Antibody mutations at the surface of an archaeal dephospho-CoA kinase

The antibody Fv discussed here covers a patch of helices, loops and strands on the GTP-dependent dephospho-CoA kinase of Pyrobaculum arsenaticum. Part of the patch is a helix bearing acidic side chains, which runs into a loop with an aspartate and an arginine. Other loops offer nonpolar side chains and exposed backbone, accompanied by further glutamates and basic residues. All structures and binding changes below are predictions from a computational model that evaluates each interface, and none is measured.

Target sequence: MTCYKLSRRRDLFAFPYPLTVWRDPPRSVEVVRDFVESYDIRHIYTVGDVVTRNFLEYGLAPTSVAVDEKTRRGIKVEGLGLYKRVIRVNNPPGYITEEAWAAVEEAVEGGVLIKVDGEEDMLSLAFIKLAPPRSVVAYGHYLGALVAIPVDWYRDSILRLFNYLEQCQQKA

Starting antibody: VH: EVQLLESGGDLVQPGGSLRLSCAASGFTFSSYAMSWVRQAPGKGLEWVSAISGKGNTTYYADSVKGRFTISRDNSQNTLYLQMNSLRVEDTAVYICAKDWFNFYGYFDYWGQGTLVTVSS VL: DIQMTQSPSSLSASVGDRVTITCRASQGIRSRLAWFQQKPGKAPKSLIYAASKLEDKVPTQFSGSGSGTDFTLTISSLQPEDFATYYCQQYWDYPFTFGGGTKVEIK

The predicted pose of the binder on its target:
């Protein structure tokens, strides 16, 4: 049973880890495409509606994606019909719930759209932990940059953030 | 509706050249890797070559490397295979295949193929 | 290269029979395996991806199992339209490789 909640040092979760791209799309997506092709990256995972929309729109379709419920936000992400497996999870702010963790375990194998009721941003940590070799996990930075984590180089550094999470028990 | 329509298959002599085309429709062509897969008469499937969605990264099977060139024209939604120095063992139906993603490797849609015959 | 060994190469069966086809990879490929159906003169049709996930509109008599190196396609009750050749394919690494095929024939 795996469930985590954010406990302290929220500032470390907002750090612009490598690779951080300070460019607007499509240029931001093009930088990631160049990296992916140069280093034989086989798997791309996006977390967040804007990142996912930009990758789909600019021709770098992610292997699996995690997004919010669209109708509640008014944000429209086109191209989600590509993903044949859709998993819906509840994930409160600051958590990686047991069901969200299980959804990411499946999603790293590819072809999955995770629809999150709550906040999806913590799922990037689950993707970073669980992704196979030759993977990139991409998400948006709050200052507007694109963060793209190549797990072969940076997984261990990012996983130190789990020291600032507490394990939780969400079910009776 | 995804459609993949191959053309350009013909009878050629050993040492000859041929260019195959695959017209794609029903999806955003430039977003996906594309592959050529071939099937010799009465034989199984053999992957031949792949090209990235943007067209700047390519892979080839060892049996065709240096002789075949994969390319694409994203403005015309068309995949190509230039085949040079053809050999009798290149005789096959050549099939255009759509990758589910960009170099994921699972082919979710296939064309019907075009026959290439190499004989004296 | 990852070699895919598929067996049997052919089999004869009757409508309603349970048919089992196996595929073995020369190295671990986790669940990066697909199954395709091909009828004479036709394009291959995707049946299963990720070793066990059914494609859209694929009938439920088809199922896949396995991970790592050993994989199985099962047709629980063979239908008249299921007489075809079946191929496995690994998509773990280039070159992507196929099994030799299994021809399922009417007994």
């Amino acid at each position: 049973m795996t469930c985590y909640k954010l406990s302290r040092r929220r500032d470390l979760f907002a750090f612009p880890y490598p690779l951080t791209v300070w460019r607007d799309p499509p240029r931001s997506v093009e930088v990631v495409r160049d990296f992916v092709e140069s280093y034989d990256i086989r798997h791309i995972y996006t977390v967040g509606d804007v990142v996912t929309r930009n990758f789909l729109e600019y021709g770098l379709a992610p292997t699996s994606v995690a997004v919010d419920e669209k109708t509640r936000r008014g944000i429209k992400v086109e191209g989600l019909g590509l993903y044949k497996r859709v998993i819906r999870v509840n994930n409160p702010p600051g958590y990686i719930t047991e069901e969200a963790w299980a959804a990411v375990e499946e999603a790293v194998e590819g072809g999955v759209l995770i629809k999150v009721d709550g906040e999806e941003d913590m799922l990037s940590l689950a993707f970073i932990k669980l992704a196979p070799p030759r993977s990139v996990v991409a998400y948006g930075h709050y200052l507007g940059a694109l963060v793209a984590i190549p797990v072969d180089w940076y997984r261990d550094s990012i996983l130190r953030l789990f020291n600032y999470l507490e394990q939780c028990q969400q079910k009776a | 509706e995804v459609q993949l329509l191959e053309s350009g298959g013909d009878l050629v002599q050993p040492g000859g050249s041929l260019r195959l085309s695959c017209a794609a429709s029903g999806f955003t062509f430039s977003s996906y890797a594309m592959s050529w897969v071939r099937q010799a008469p009465g034989k199984g499937l053999e992957w031949v070559s792949a090209i990235s969605g943007k067209g700047n990264t390519t892979y080839y099977a060892d049996s065709v490397k240096g002789r075949f060139t994969i390319s694409r024209d994203n403005s015309q939604n068309t995949l190509y295979l230039q085949m040079n120095s053809l050999r009798v063992e290149d005789t096959a139906v050549y099939i255009c295949a759509k990758d589910w993603f960009n170099f994921y490797g699972y082919f979710d849609y296939w064309g019907q193929g075009t026959l290439v015959t190499v004989s004296s | 290269d990852i070699q895919m060994t598929q067996s049997p190469s052919s089999l004869s069966a009757s409508v309603g029979d349970r048919v089992t086809i196996t595929c073995r990879a020369s190295q671990g490929i986790r669940s990066r395996l697909a199954w395709f159906q091909q009828k004479p003169g036709k394009a291959p049709k995707s049946l299963i991806y990720a070793a066990s996930k059914l494609e859209d509109k694929v009938p439920t008599q088809f199922s896949g199992s396995g991970s790592g190196t050993d994989f199985t396609l099962t047709i629980s009750s063979l239908q008249p339209e299921d007489f075809a050749t079946y191929y496995c394919q690994q998509y773990w690494d280039y070159p992507f490789t196929f099994g030799g095929g299994t021809k399922v024939e009417i007994k």

Residues are numbered sequentially along each chain, without a standard antibody numbering scheme. At the start, heavy-chain S52, N56 and T57 hydrogen bond to target E37, while heavy-chain W100 and F101 lie against the loops around target L82 and G111. The light chain reaches target R42, K84 and E109, among others. Each mutant is made from, and compared with, the parent sequence, meaning the best design up to that point.

1. Heavy-chain N56D reduces predicted binding. In the parent sequence the asparagine hydrogen bonds to target E37. Aspartate is nearly the same size, but it lacks the amide donor and would bring a negative charge up to a carboxylate. Repulsion is a reasonable inference, although the mutant cannot be placed reliably enough to inspect its contacts. The parent sequence stays as it is.

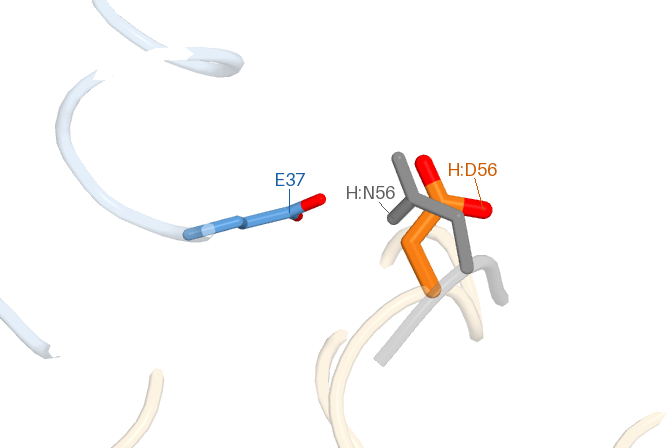
Heavy-chain N56D beside target E37, with the old side chain in gray, the new one in orange and the target in blue. These views use one predicted model apiece and draw its polar contacts as dashes; a bond that most other predictions lack is treated as absent in the text.

2. With heavy-chain N56Y, predicted binding is greatly improved. Where asparagine reaches only target E37, tyrosine rests against both D34 and E37, hydrogen bonds to D34, and bonds to E37 through its backbone. Nearby, heavy-chain T57 shifts its hydrogen bond to the backbone of target E37. Farther off, heavy-chain Y104 gains contact with target E109 and heavy-chain Y32 loses contact with target L82. The ring probably helps by covering more of the helix while still offering a donor to its acidic residues. N56Y is carried forward.

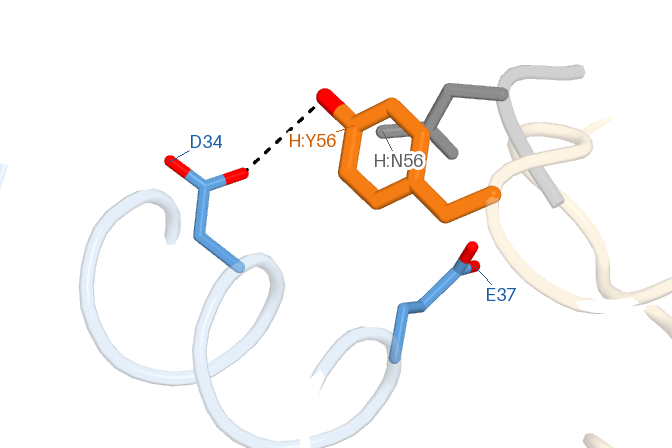
Heavy-chain N56Y with target D34 and E37.

3. The mutation heavy-chain Y104H sharply reduces predicted binding. The tyrosine lies across target T63, E109 and G110 and hydrogen bonds to the backbone of E109, while its own backbone bonds to target R42. The histidine mutant yields no dependable structure of the complex. A smaller, more polar ring plausibly cannot both cover this surface and reach the backbone that the tyrosine reaches. Tyrosine is retained.

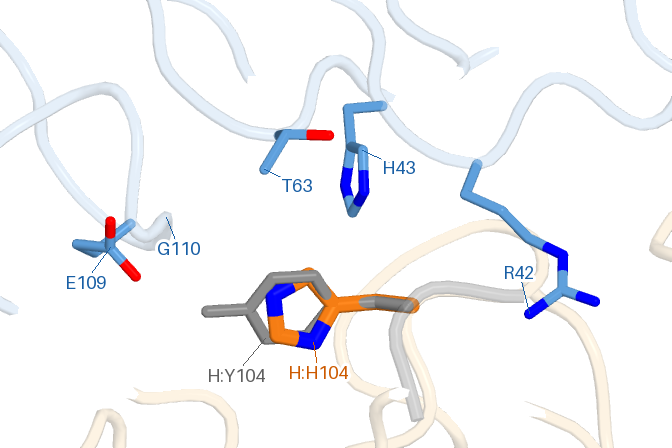
Heavy-chain Y104H among target R42, H43, T63, E109 and G110.

4. For light-chain R32Q, predicted binding is strongly reduced. The arginine lies along target E109, forms a salt bridge with it, and hydrogen bonds to target H43 and the backbone of V108. Glutamine can donate hydrogen bonds too, but it is shorter and neutral. Its position is uncertain in the model, so the loss could reflect charge, reach or both. The mutation is dropped.

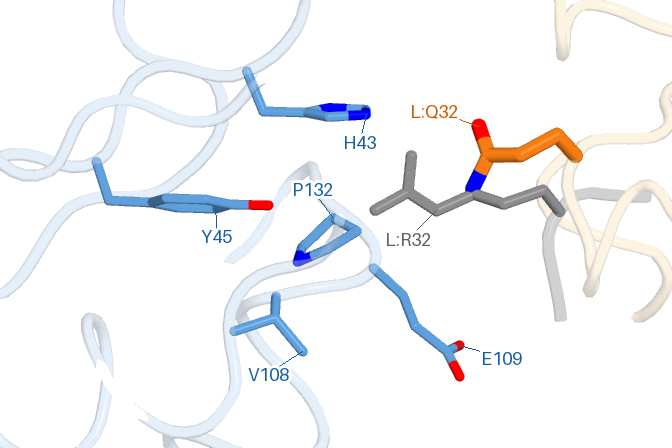
Light-chain R32Q with target H43, Y45, V108, E109 and P132.

5. Light-chain F96W leaves predicted binding greatly reduced. The phenylalanine sits against target R42, a residue also held by backbone groups from both antibody chains. Tryptophan keeps the aromatic character but adds bulk, which may disturb this closely surrounded arginine. No trustworthy bound arrangement is available to confirm that, and the parent sequence keeps phenylalanine.

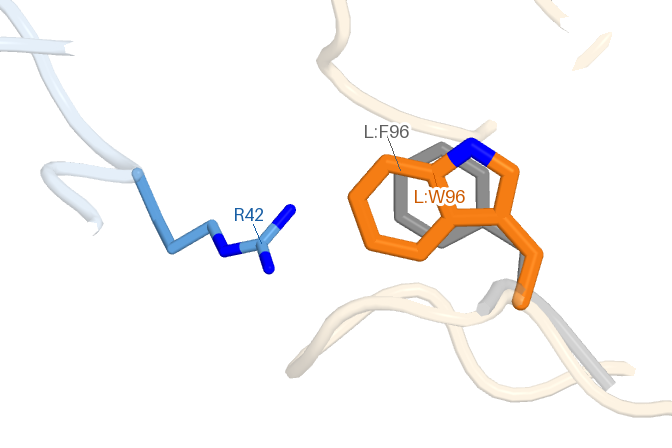
Light-chain F96W at target R42, with the old binder superimposed on the new pose.

6. In the heavy-chain G53R mutant, predicted binding is reduced by a wide margin. The glycine hydrogen bonds through its backbone to target E37. Arginine might seem suited to an acidic neighbor, yet the model finds no convincing placement for this mutant. Glycine fits tight spaces and allows backbone angles that other residues resist, so a large side chain may crowd or reshape the loop. Glycine stays.

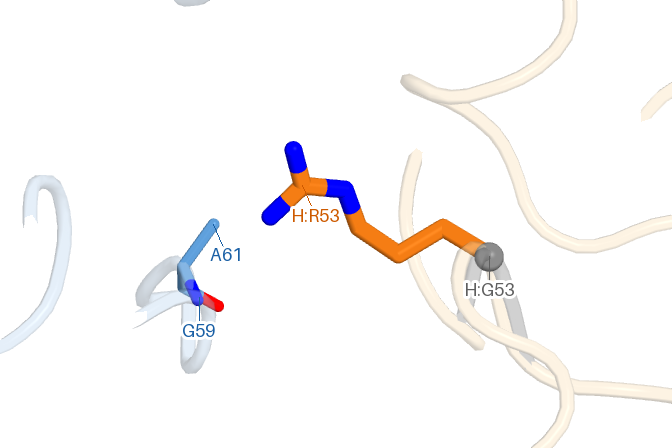
Heavy-chain G53R near target G59 and A61, with the old binder overlaid on the new pose.

7. Heavy-chain T57E greatly reduces predicted binding. The threonine hydrogen bonds to the backbone of target E37, whereas the contacts of the glutamate cannot be assigned with confidence. With target D34, E37 and D40 in this region, an added negative charge is likely to be repelled, as inferred for aspartate at heavy-chain position 56. The mutant is set aside.

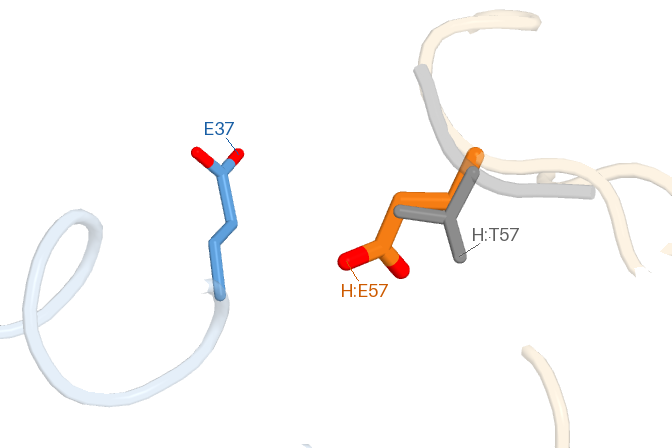
Heavy-chain T57E and target E37, with the old binder aligned to the new pose.

8. With heavy-chain N102H, predicted binding is improved. The asparagine hydrogen bonds to target E37. Histidine instead rests against target V36 and E37 and hydrogen bonds to the backbone of I41, while light-chain W92 loses its contact with target P132. The imidazole appears to suit the place where the helix gives way to a loop, supplying both a flat packing face and a polar nitrogen. N102H joins N56Y in the parent sequence.

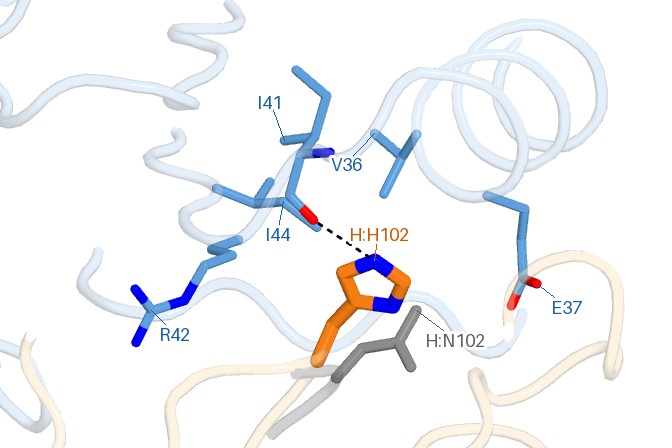
Heavy-chain N102H with target V36, E37, I41, R42 and I44.

9. Heavy-chain T57N gives reduced predicted binding. Asparagine preserves the hydrogen bond to the backbone of target E37, so the differences lie elsewhere. Heavy-chain S52 gains packing against target E37, heavy-chain Y56 a hydrogen bond to target D34, and light-chain W92 contact with target P132. Meanwhile heavy-chain G53 loses its backbone bond to target E37, and heavy-chain K54 its salt bridge to target D34. These mixed changes do not clearly explain the result, and the mutation is not kept.

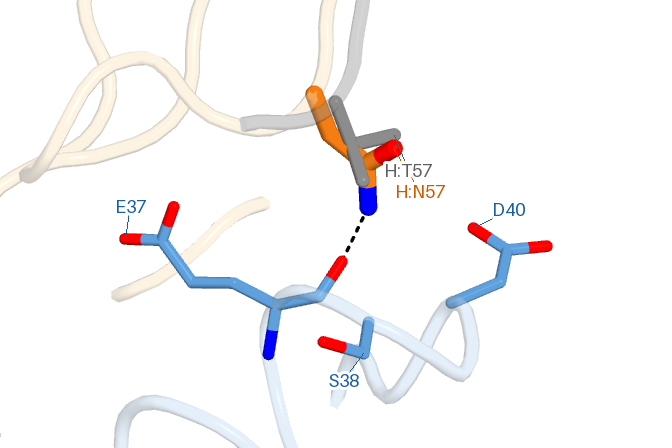
Heavy-chain T57N beside target E37, S38 and D40.

10. The heavy-chain T57V mutation reduces predicted binding. Valine has the branched shape of threonine with a methyl in place of the hydroxyl, so it gives up the bond to the backbone of target E37 and only grazes E37 and D40. Heavy-chain H102 also loses contact with target E37, although heavy-chain Y59 gains contacts with target D40 and R134. A nonpolar group probably offers this acidic surface little in return for the lost bond. The parent sequence stands.

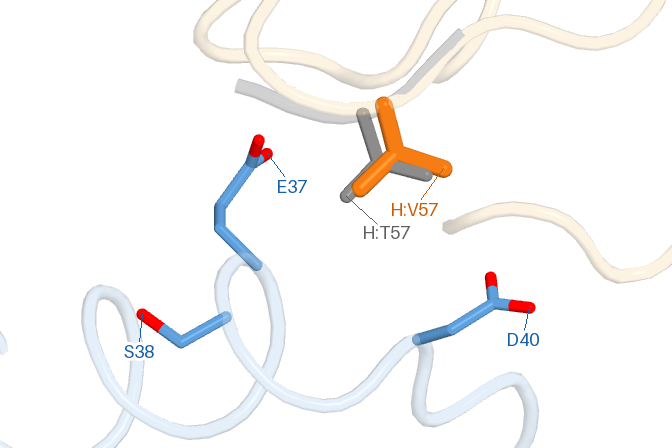
Heavy-chain T57V beside target E37, S38 and D40.

11. Heavy-chain T57K improves predicted binding. Lysine also gives up the threonine's hydrogen bond and makes only glancing contact with target E37, which now packs against heavy-chain S52 and no longer against heavy-chain H102. Direct contacts hardly account for the gain. Longer-range attraction to the acidic patch would fit the series, since glutamate is strongly disfavored, the neutral replacements fall short of threonine, and the positive one surpasses it. The parent sequence now carries heavy-chain N56Y, T57K and N102H.

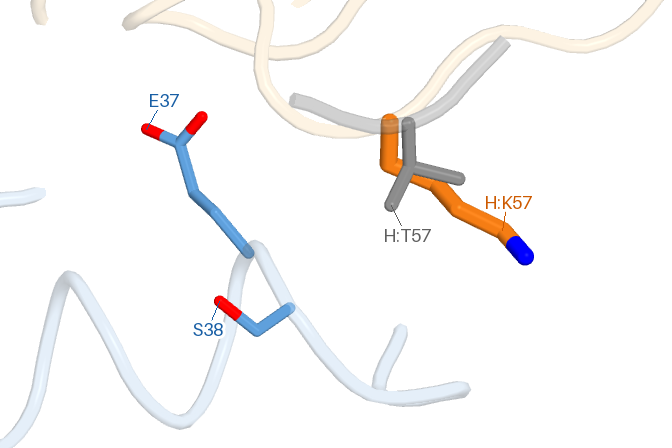
Heavy-chain T57K with target E37 and S38.

12. For heavy-chain S52N, predicted binding is reduced. Serine and asparagine both touch target E37 and hydrogen bond to it. In the mutant, heavy-chain K57 gains a salt bridge to target D40 and heavy-chain H102 gains contacts with target E37. However, heavy-chain K54 loses its salt bridge to target D34 and its backbone bond to E37, and heavy-chain S30 loses its backbone bond to target R33. The longer side chain may shift how the loops sit on the helix. Serine is retained.

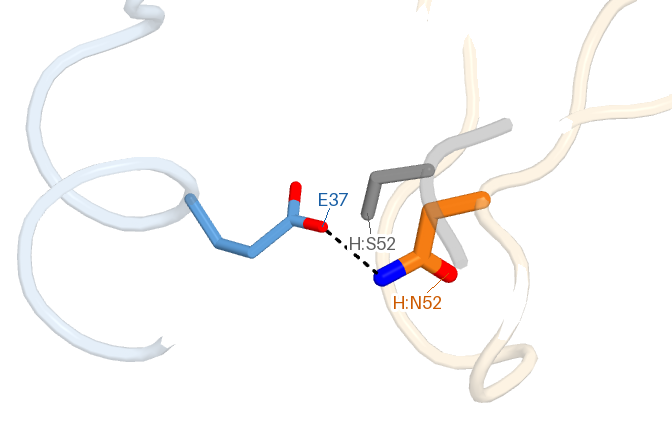
Heavy-chain S52N at target E37.

13. Light-chain R32K leaves predicted binding essentially unchanged. Lysine keeps the salt bridge to target E109 but loses the packing against it and the hydrogen bonds to target H43 and V108. It also avoids the arginine's close approach to the like-charged target R42, and several heavy-chain contacts rearrange. Set beside the glutamine mutant, this suggests that positive charge matters more here than the full set of arginine contacts. With no clear gain, the parent sequence keeps arginine.

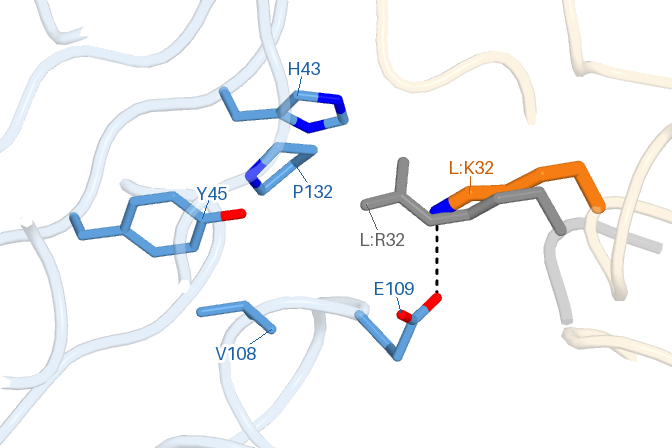
Light-chain R32K with target H43, Y45, V108, E109 and P132.

14. With heavy-chain Y104N, predicted binding is greatly reduced. The backbone bond to target R42 survives, but the packing across target T63, E109 and G110 disappears, along with the bond to the backbone of E109. Among other shifts, heavy-chain W100 loses its hydrogen bond to the backbone of target L82. Since histidine also fares poorly, this position seems to depend on the size and reach of tyrosine, though neither mutant separates the ring from its hydroxyl. The mutation is dropped.

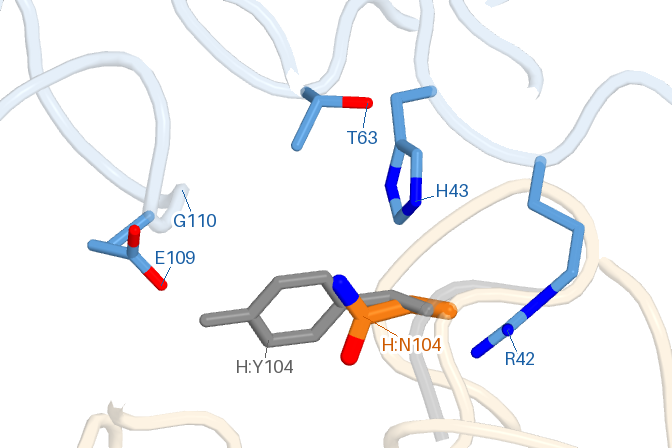
Heavy-chain Y104N among target R42, H43, T63, E109 and G110.

The best design in the series combines heavy-chain N56Y, T57K and N102H with the starting light chain. Its predicted binding is greatly improved over the start, and its interface is modelled with confidence.

Final antibody: VH: EVQLLESGGDLVQPGGSLRLSCAASGFTFSSYAMSWVRQAPGKGLEWVSAISGKGYKTYYADSVKGRFTISRDNSQNTLYLQMNSLRVEDTAVYICAKDWFHFYGYFDYWGQGTLVTVSS VL: DIQMTQSPSSLSASVGDRVTITCRASQGIRSRLAWFQQKPGKAPKSLIYAASKLEDKVPTQFSGSGSGTDFTLTISSLQPEDFATYYCQQYWDYPFTFGGGTKVEIK

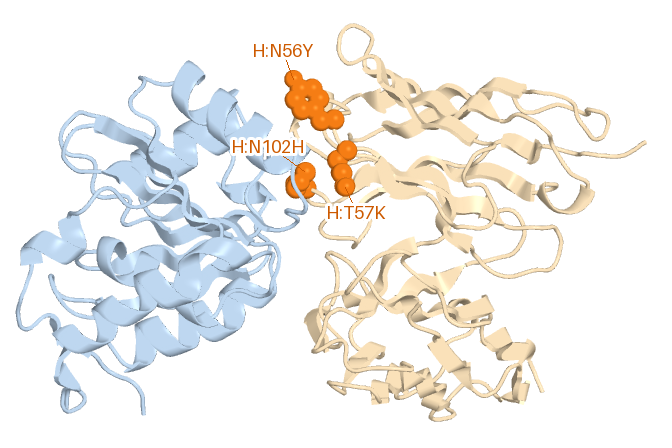
The whole final complex, with the target in pale blue, the antibody in pale orange, and the side chains from heavy-chain N56Y, T57K and N102H as orange spheres.

Along the target helix bearing D34 and E37, the predictions favor a tyrosine at heavy-chain position 56 to cover the surface, a positive lysine at 57, and the small serine and glycine at 52 and 53. Where that helix ends, they favor histidine at heavy-chain 102, packing against target V36 and bonding to the backbone of I41.

Across the neighboring loops, they favor tyrosine at heavy-chain 104, a positive side chain at light-chain 32 facing target E109, and phenylalanine at light-chain 96 against target R42. Heavy-chain W100 and F101 also provide broad aromatic contact in the model, although no mutant tests them. The changes to avoid, on these predictions, are acidic residues at heavy-chain 56 and 57, smaller side chains at heavy-chain 104, loss of charge at light-chain 32, and extra bulk at heavy-chain 52 and 53 or light-chain 96.